Engineer: The target is a stress-response A/B barrel domain-containing protein from Mycobacteriales: MPVIHVVTFTFAPDVADEVMADLGAALDDFAPRTGAIRYYHGPDIGVRDGNAHYAVTAVFEGRNAFLDYISDPEHLRLIRDKVAPHLQSRSAVQFDVAPDGFNSPRDAAVFGSAR

The starting minibinder is: SRRLEELRELVRGEFEAALESFKDNELVRQGIRSAQRRFEESSASLSRRIEDAILFFEQLAVDHPAGVNSAPVDYLRSAYEASQ

Analyst: All structures and binding effects discussed here are computed predictions rather than measurements.

Engineer: Does the variant with binder mutations A35F, L55E and Q59F bind more tightly than the starting template?

Analyst: No, far less tightly, by prediction. Originally, A35 on helix 2 grazes target S71, while on helix 3, L55 rests against target L76, R77 and R80, and Q59 against L76. The variant cannot be placed reliably on the target, so its contacts offer no explanation.

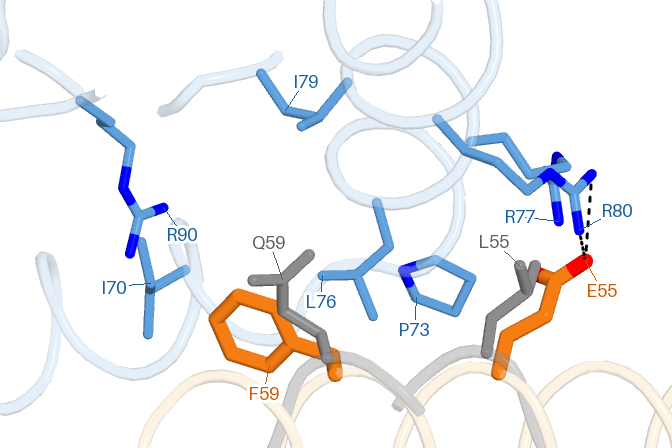
L55E and Q59F near target L76, R77 and R80, with old side chains gray, new ones orange and target residues blue. The close-ups each come from a single predicted structure, whose polar contacts are dashed; a bond that most other predictions lack is treated as absent in the text.

Engineer: If the binder carried only Q59I, would binding get stronger?

Analyst: No, it is predicted to weaken sharply. Both side chains touch target L76, so the contacts don't explain the drop. A branched, nonpolar residue may suit this spot less than flexible, polar glutamine.

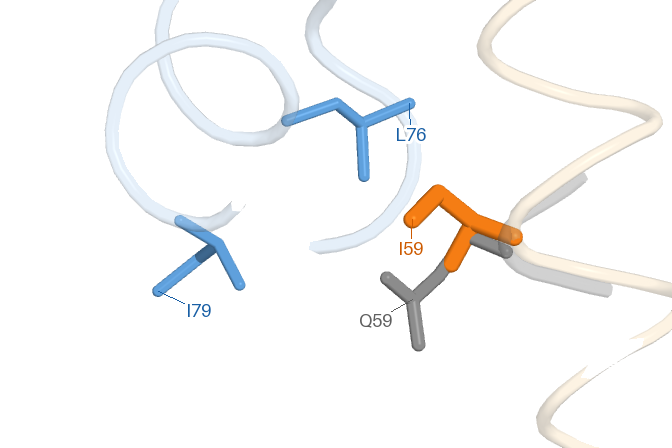
Q59I beside target L76 and I79.

Engineer: How would binding shift with R3E, S34R and D52N?

Analyst: It is expected to strengthen, and this variant becomes the template. On helix 2, S34 hydrogen-bonds to target D68 and S71; the longer R34 forms a salt bridge with D68, hydrogen-bonds to N64 and lies against L67. On helix 3, N52 still touches target P73 and replaces a salt bridge to target R77 with a hydrogen bond. Position 3 on helix 1 makes no lasting contact. Arginine's reach may explain the gain, but no mutation is isolated.

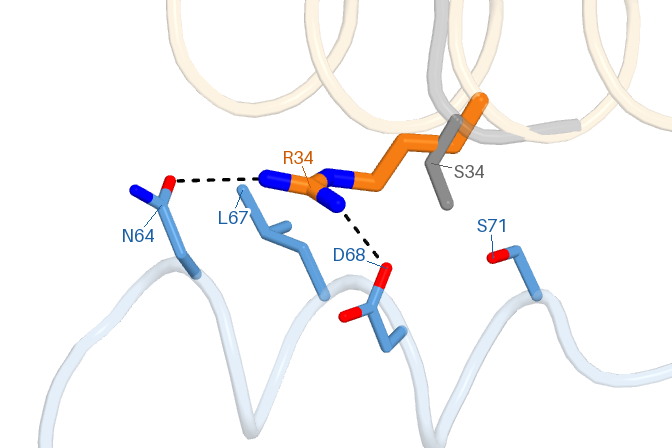
S34R with target N64, L67, D68 and S71.

Engineer: Sort L27E into one of three bins: stronger binder, weaker binder, or no change.

Analyst: A much weaker binder, as modelled. L27 on helix 2 leans on target R63, and glutamate forms a salt bridge there instead. The charge pair perhaps fails to repay the loss of nonpolar packing.

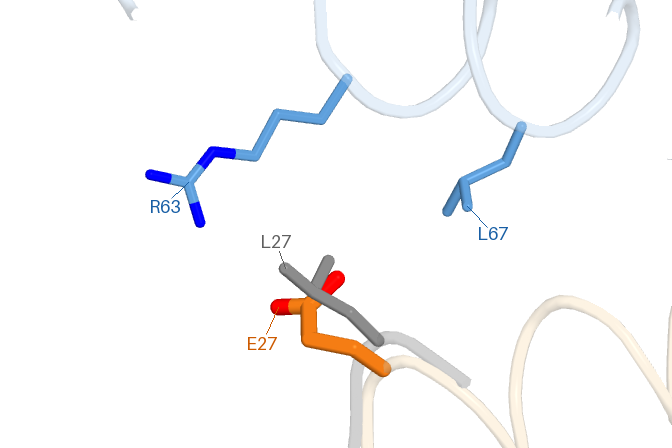
L27E near target R63 and L67.

Engineer: Do R48D, E51I and F56Y, all on helix 3, push affinity up or down?

Analyst: Far down, in the prediction. D48 removes a positive charge near target R77 but gains no contact. I51 gives up salt bridges to target R77 and R80, while Y56 touches target S71 and L76 as phenylalanine does. The lost bridges are a plausible cause, though the effects are entangled.

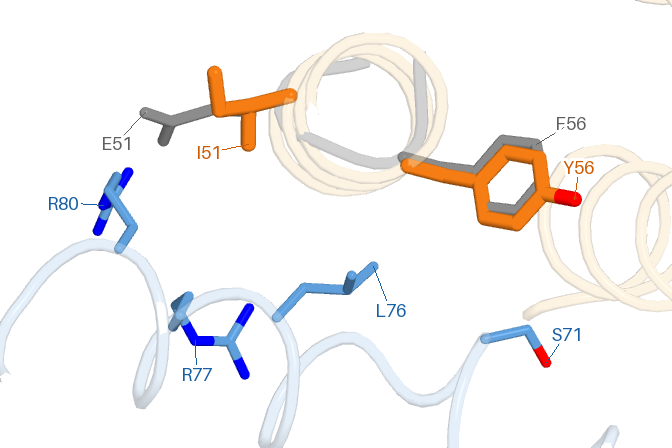
F56Y and E51I with target S71, L76, R77 and R80.

Engineer: Does the R38Y, Q59M and D63Y variant bind more tightly than the template?

Analyst: No, its computed binding is far weaker. On helix 2, Y38 still covers target S71, D72 and P73 but lacks arginine's hydrogen bonds to D68 and S71. On helix 3, M59 stays against target L76, and Y63 trades a salt bridge with target R90 for packing. Losing these polar contacts together may be the cost.

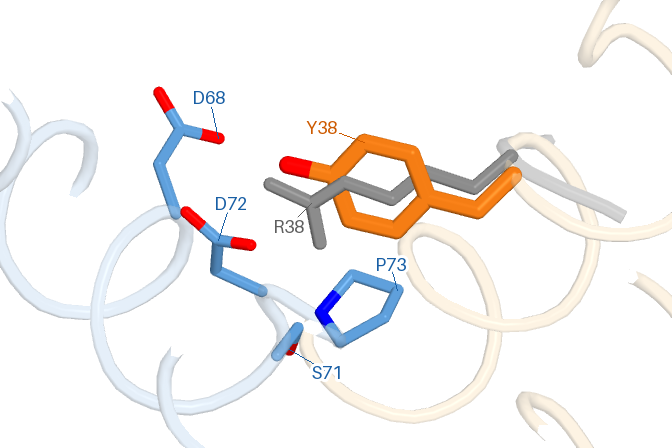
R38Y with target D68, S71, D72 and P73.

Engineer: If the binder carried L27Y, R48Y and R77D, would binding get stronger?

Analyst: No, it is predicted to weaken greatly. Y27 keeps contact with target R63, adds a hydrogen bond to it and reaches L67. Y48 hydrogen-bonds to target R77 in place of a like-charge pairing, and the binder's own R77, on helix 4, no longer confronts target R80. These apparent gains leave the result unexplained.

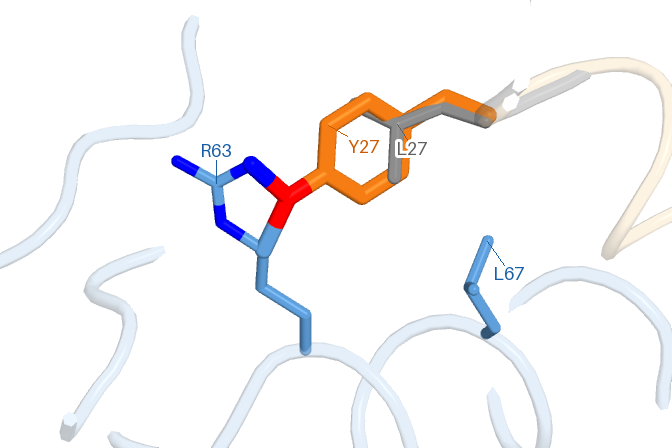
L27Y beside target R63 and L67.

Engineer: How would binding shift if the binder took on L55F, E58G and R77Y?

Analyst: Predicted binding falls steeply, with no dependable bound arrangement to inspect. Phenylalanine may be too bulky where L55 meets target R77 and R80. E58 has no steady target partner, but glycine could destabilize helix 3. Neither idea can be separated from the change at binder position 77.

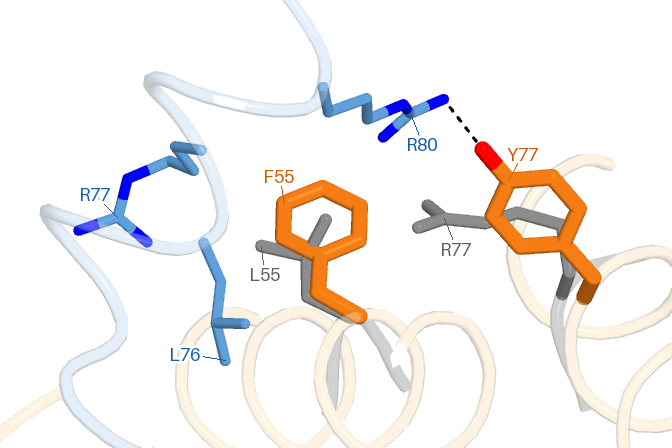
Binder L55F and R77Y near target L76, R77 and R80.

Engineer: Which bin does G31L belong in: stronger, weaker, or no change?

Analyst: Stronger, by prediction, and it joins the template. G31 on helix 2 only brushes target L67 and S71, whereas leucine nestles against both and I70, although binder Q30 loses its contact with L67. Leucine probably fills a largely nonpolar gap, and it may also steady the helix.

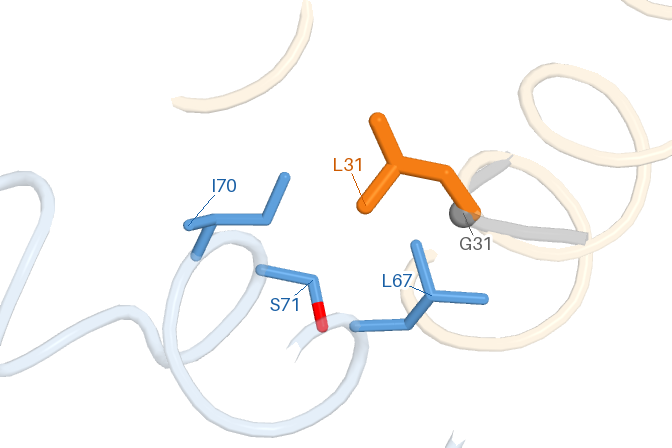
G31L with target L67, I70 and S71.

Engineer: In your opinion, does R38N push affinity up or down?

Analyst: Neither direction, the predictions suggest. Asparagine keeps a hydrogen bond to the backbone of target S71 and loses arginine's other contacts with D68, S71, D72 and P73. That network seems to matter less than it looks. The template keeps R38.

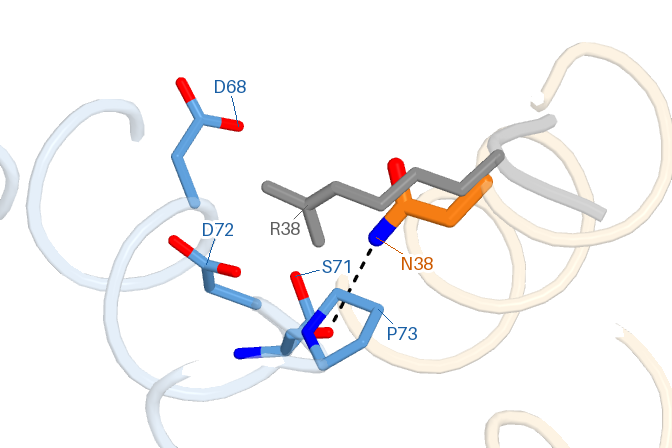
R38N near target D68, S71, D72 and P73.

Engineer: Does the R48H variant bind more tightly than the template?

Analyst: No, about as tightly, as modelled, so R48 stays. Histidine removes the like-charge pairing with target R77 and makes no lasting contact, which suggests the repulsion costs little.

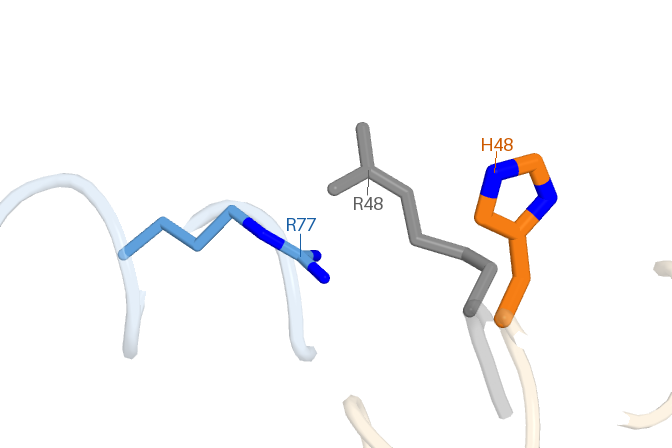
R48H near target R77.

Engineer: With R34Y, E51L and D63N, would binding get stronger?

Analyst: No, it is expected to weaken a great deal. Y34 still lies along target N64, L67 and D68, but L51 loses contact and N63 scarcely reaches target R90. The original salt bridges to target D68, R77, R80 and R90 disappear, and a new one from binder R38 to D68 apparently cannot compensate.

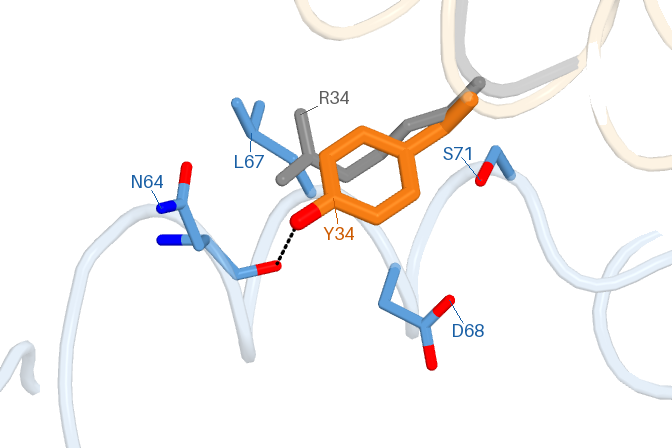
R34Y with target N64, L67, D68 and S71.

Engineer: How would binding shift with E51I alone?

Analyst: It would likely weaken, according to the prediction. Glutamate bridges target R77 and R80, while isoleucine only skims R77. With the mutation isolated, this supports placing an acidic side chain by those arginines.

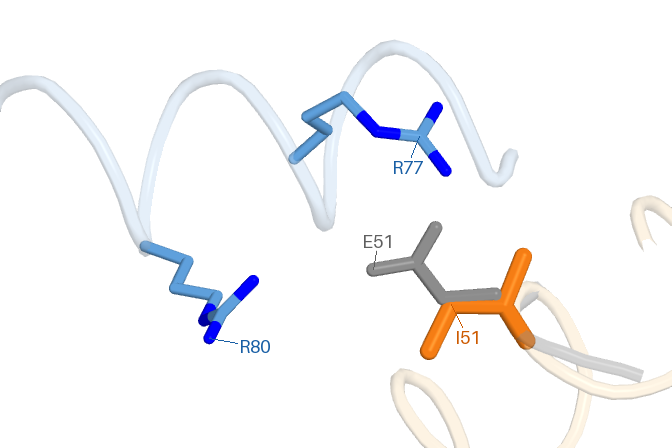
E51I beside target R77 and R80.

Engineer: Sort L19K, R33E and Q59E together: stronger, weaker, or no change?

Analyst: No appreciable change in computed binding, so none is kept. Positions 19 on helix 1 and 33 on helix 2 have no stable target contact before or after. E59 retains the contact with target L76 and adds a salt bridge to R90, with no evident net benefit.

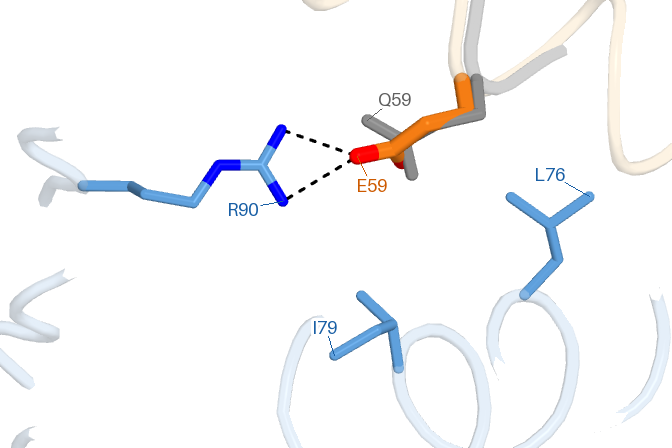
Q59E with target L76, I79 and R90.

Engineer: Does D74A move affinity up or down?

Analyst: Neither, as predicted, and the template stands. Neither side chain at this helix 4 position engages the target. Binder R38 loses its hydrogen bonds to target S71, again suggesting they are dispensable.

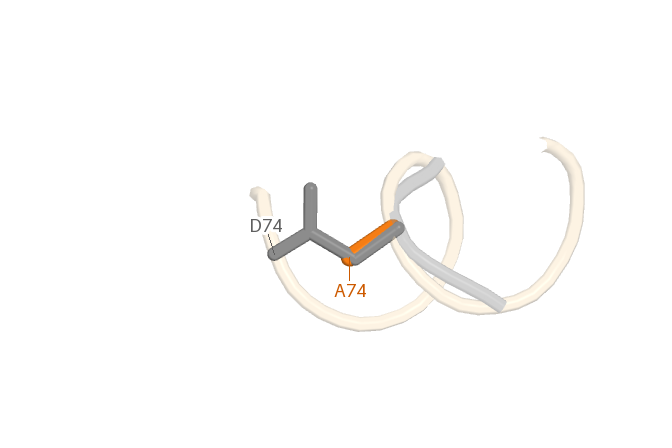
D74A, with no target residue close enough to draw.

Engineer: Does the F56W variant bind more tightly than the template?

Analyst: No, far less tightly in the prediction. Tryptophan touches target S71 and L76 just as phenylalanine does, but binder L31 loses contact with target I70 and S71. The larger ring may prop the neighboring helix away from the surface.

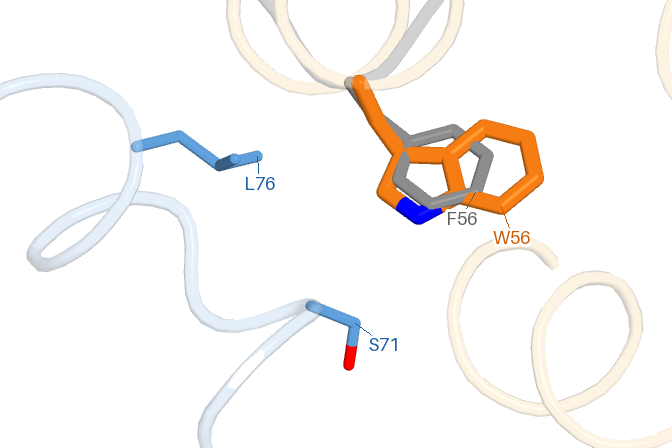
F56W beside target S71 and L76.

Engineer: Which design is best overall?

Analyst: The one carrying R3E, G31L, S34R and D52N, with a confidently modelled interface and predicted binding far better than the start: SRELEELRELVRGEFEAALESFKDNELVRQLIRRAQRRFEESSASLSRRIENAILFFEQLAVDHPAGVNSAPVDYLRSAYEASQ

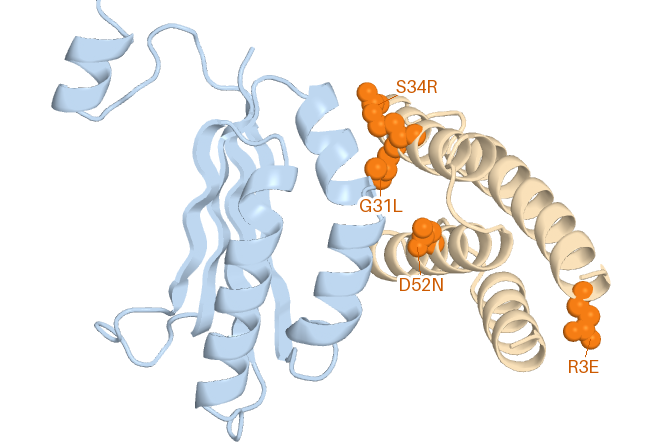
The final complex, target pale blue and binder pale orange, with side chains that differ from the start as orange spheres.

Engineer: What does this target want from a binder?

Analyst: The predictions favor nonpolar packing flanked by complementary charges, carried on helices 2 and 3. Leucine suits binder position 31, against target L67, I70 and S71, and glutamate suits 51, by target R77 and R80. Phenylalanine is favored over tryptophan at 56, and glutamine over isoleucine at 59, where glutamate also seems tolerated. Leucine is preferred to glutamate at 27, despite having no steady contact in the final complex.

Evidence from combined mutations is less certain, but it favors R34 facing target D68, N52 by target P73 and R77, L55 against target L76, R77 and R80, and D63 paired with target R90. Binder positions 38, 48 and 74 each tolerate the single substitution tried. The predictions argue against enlarging the central side chains, replacing bridging charges with nonpolar residues, or assuming that an added polar contact means tighter binding.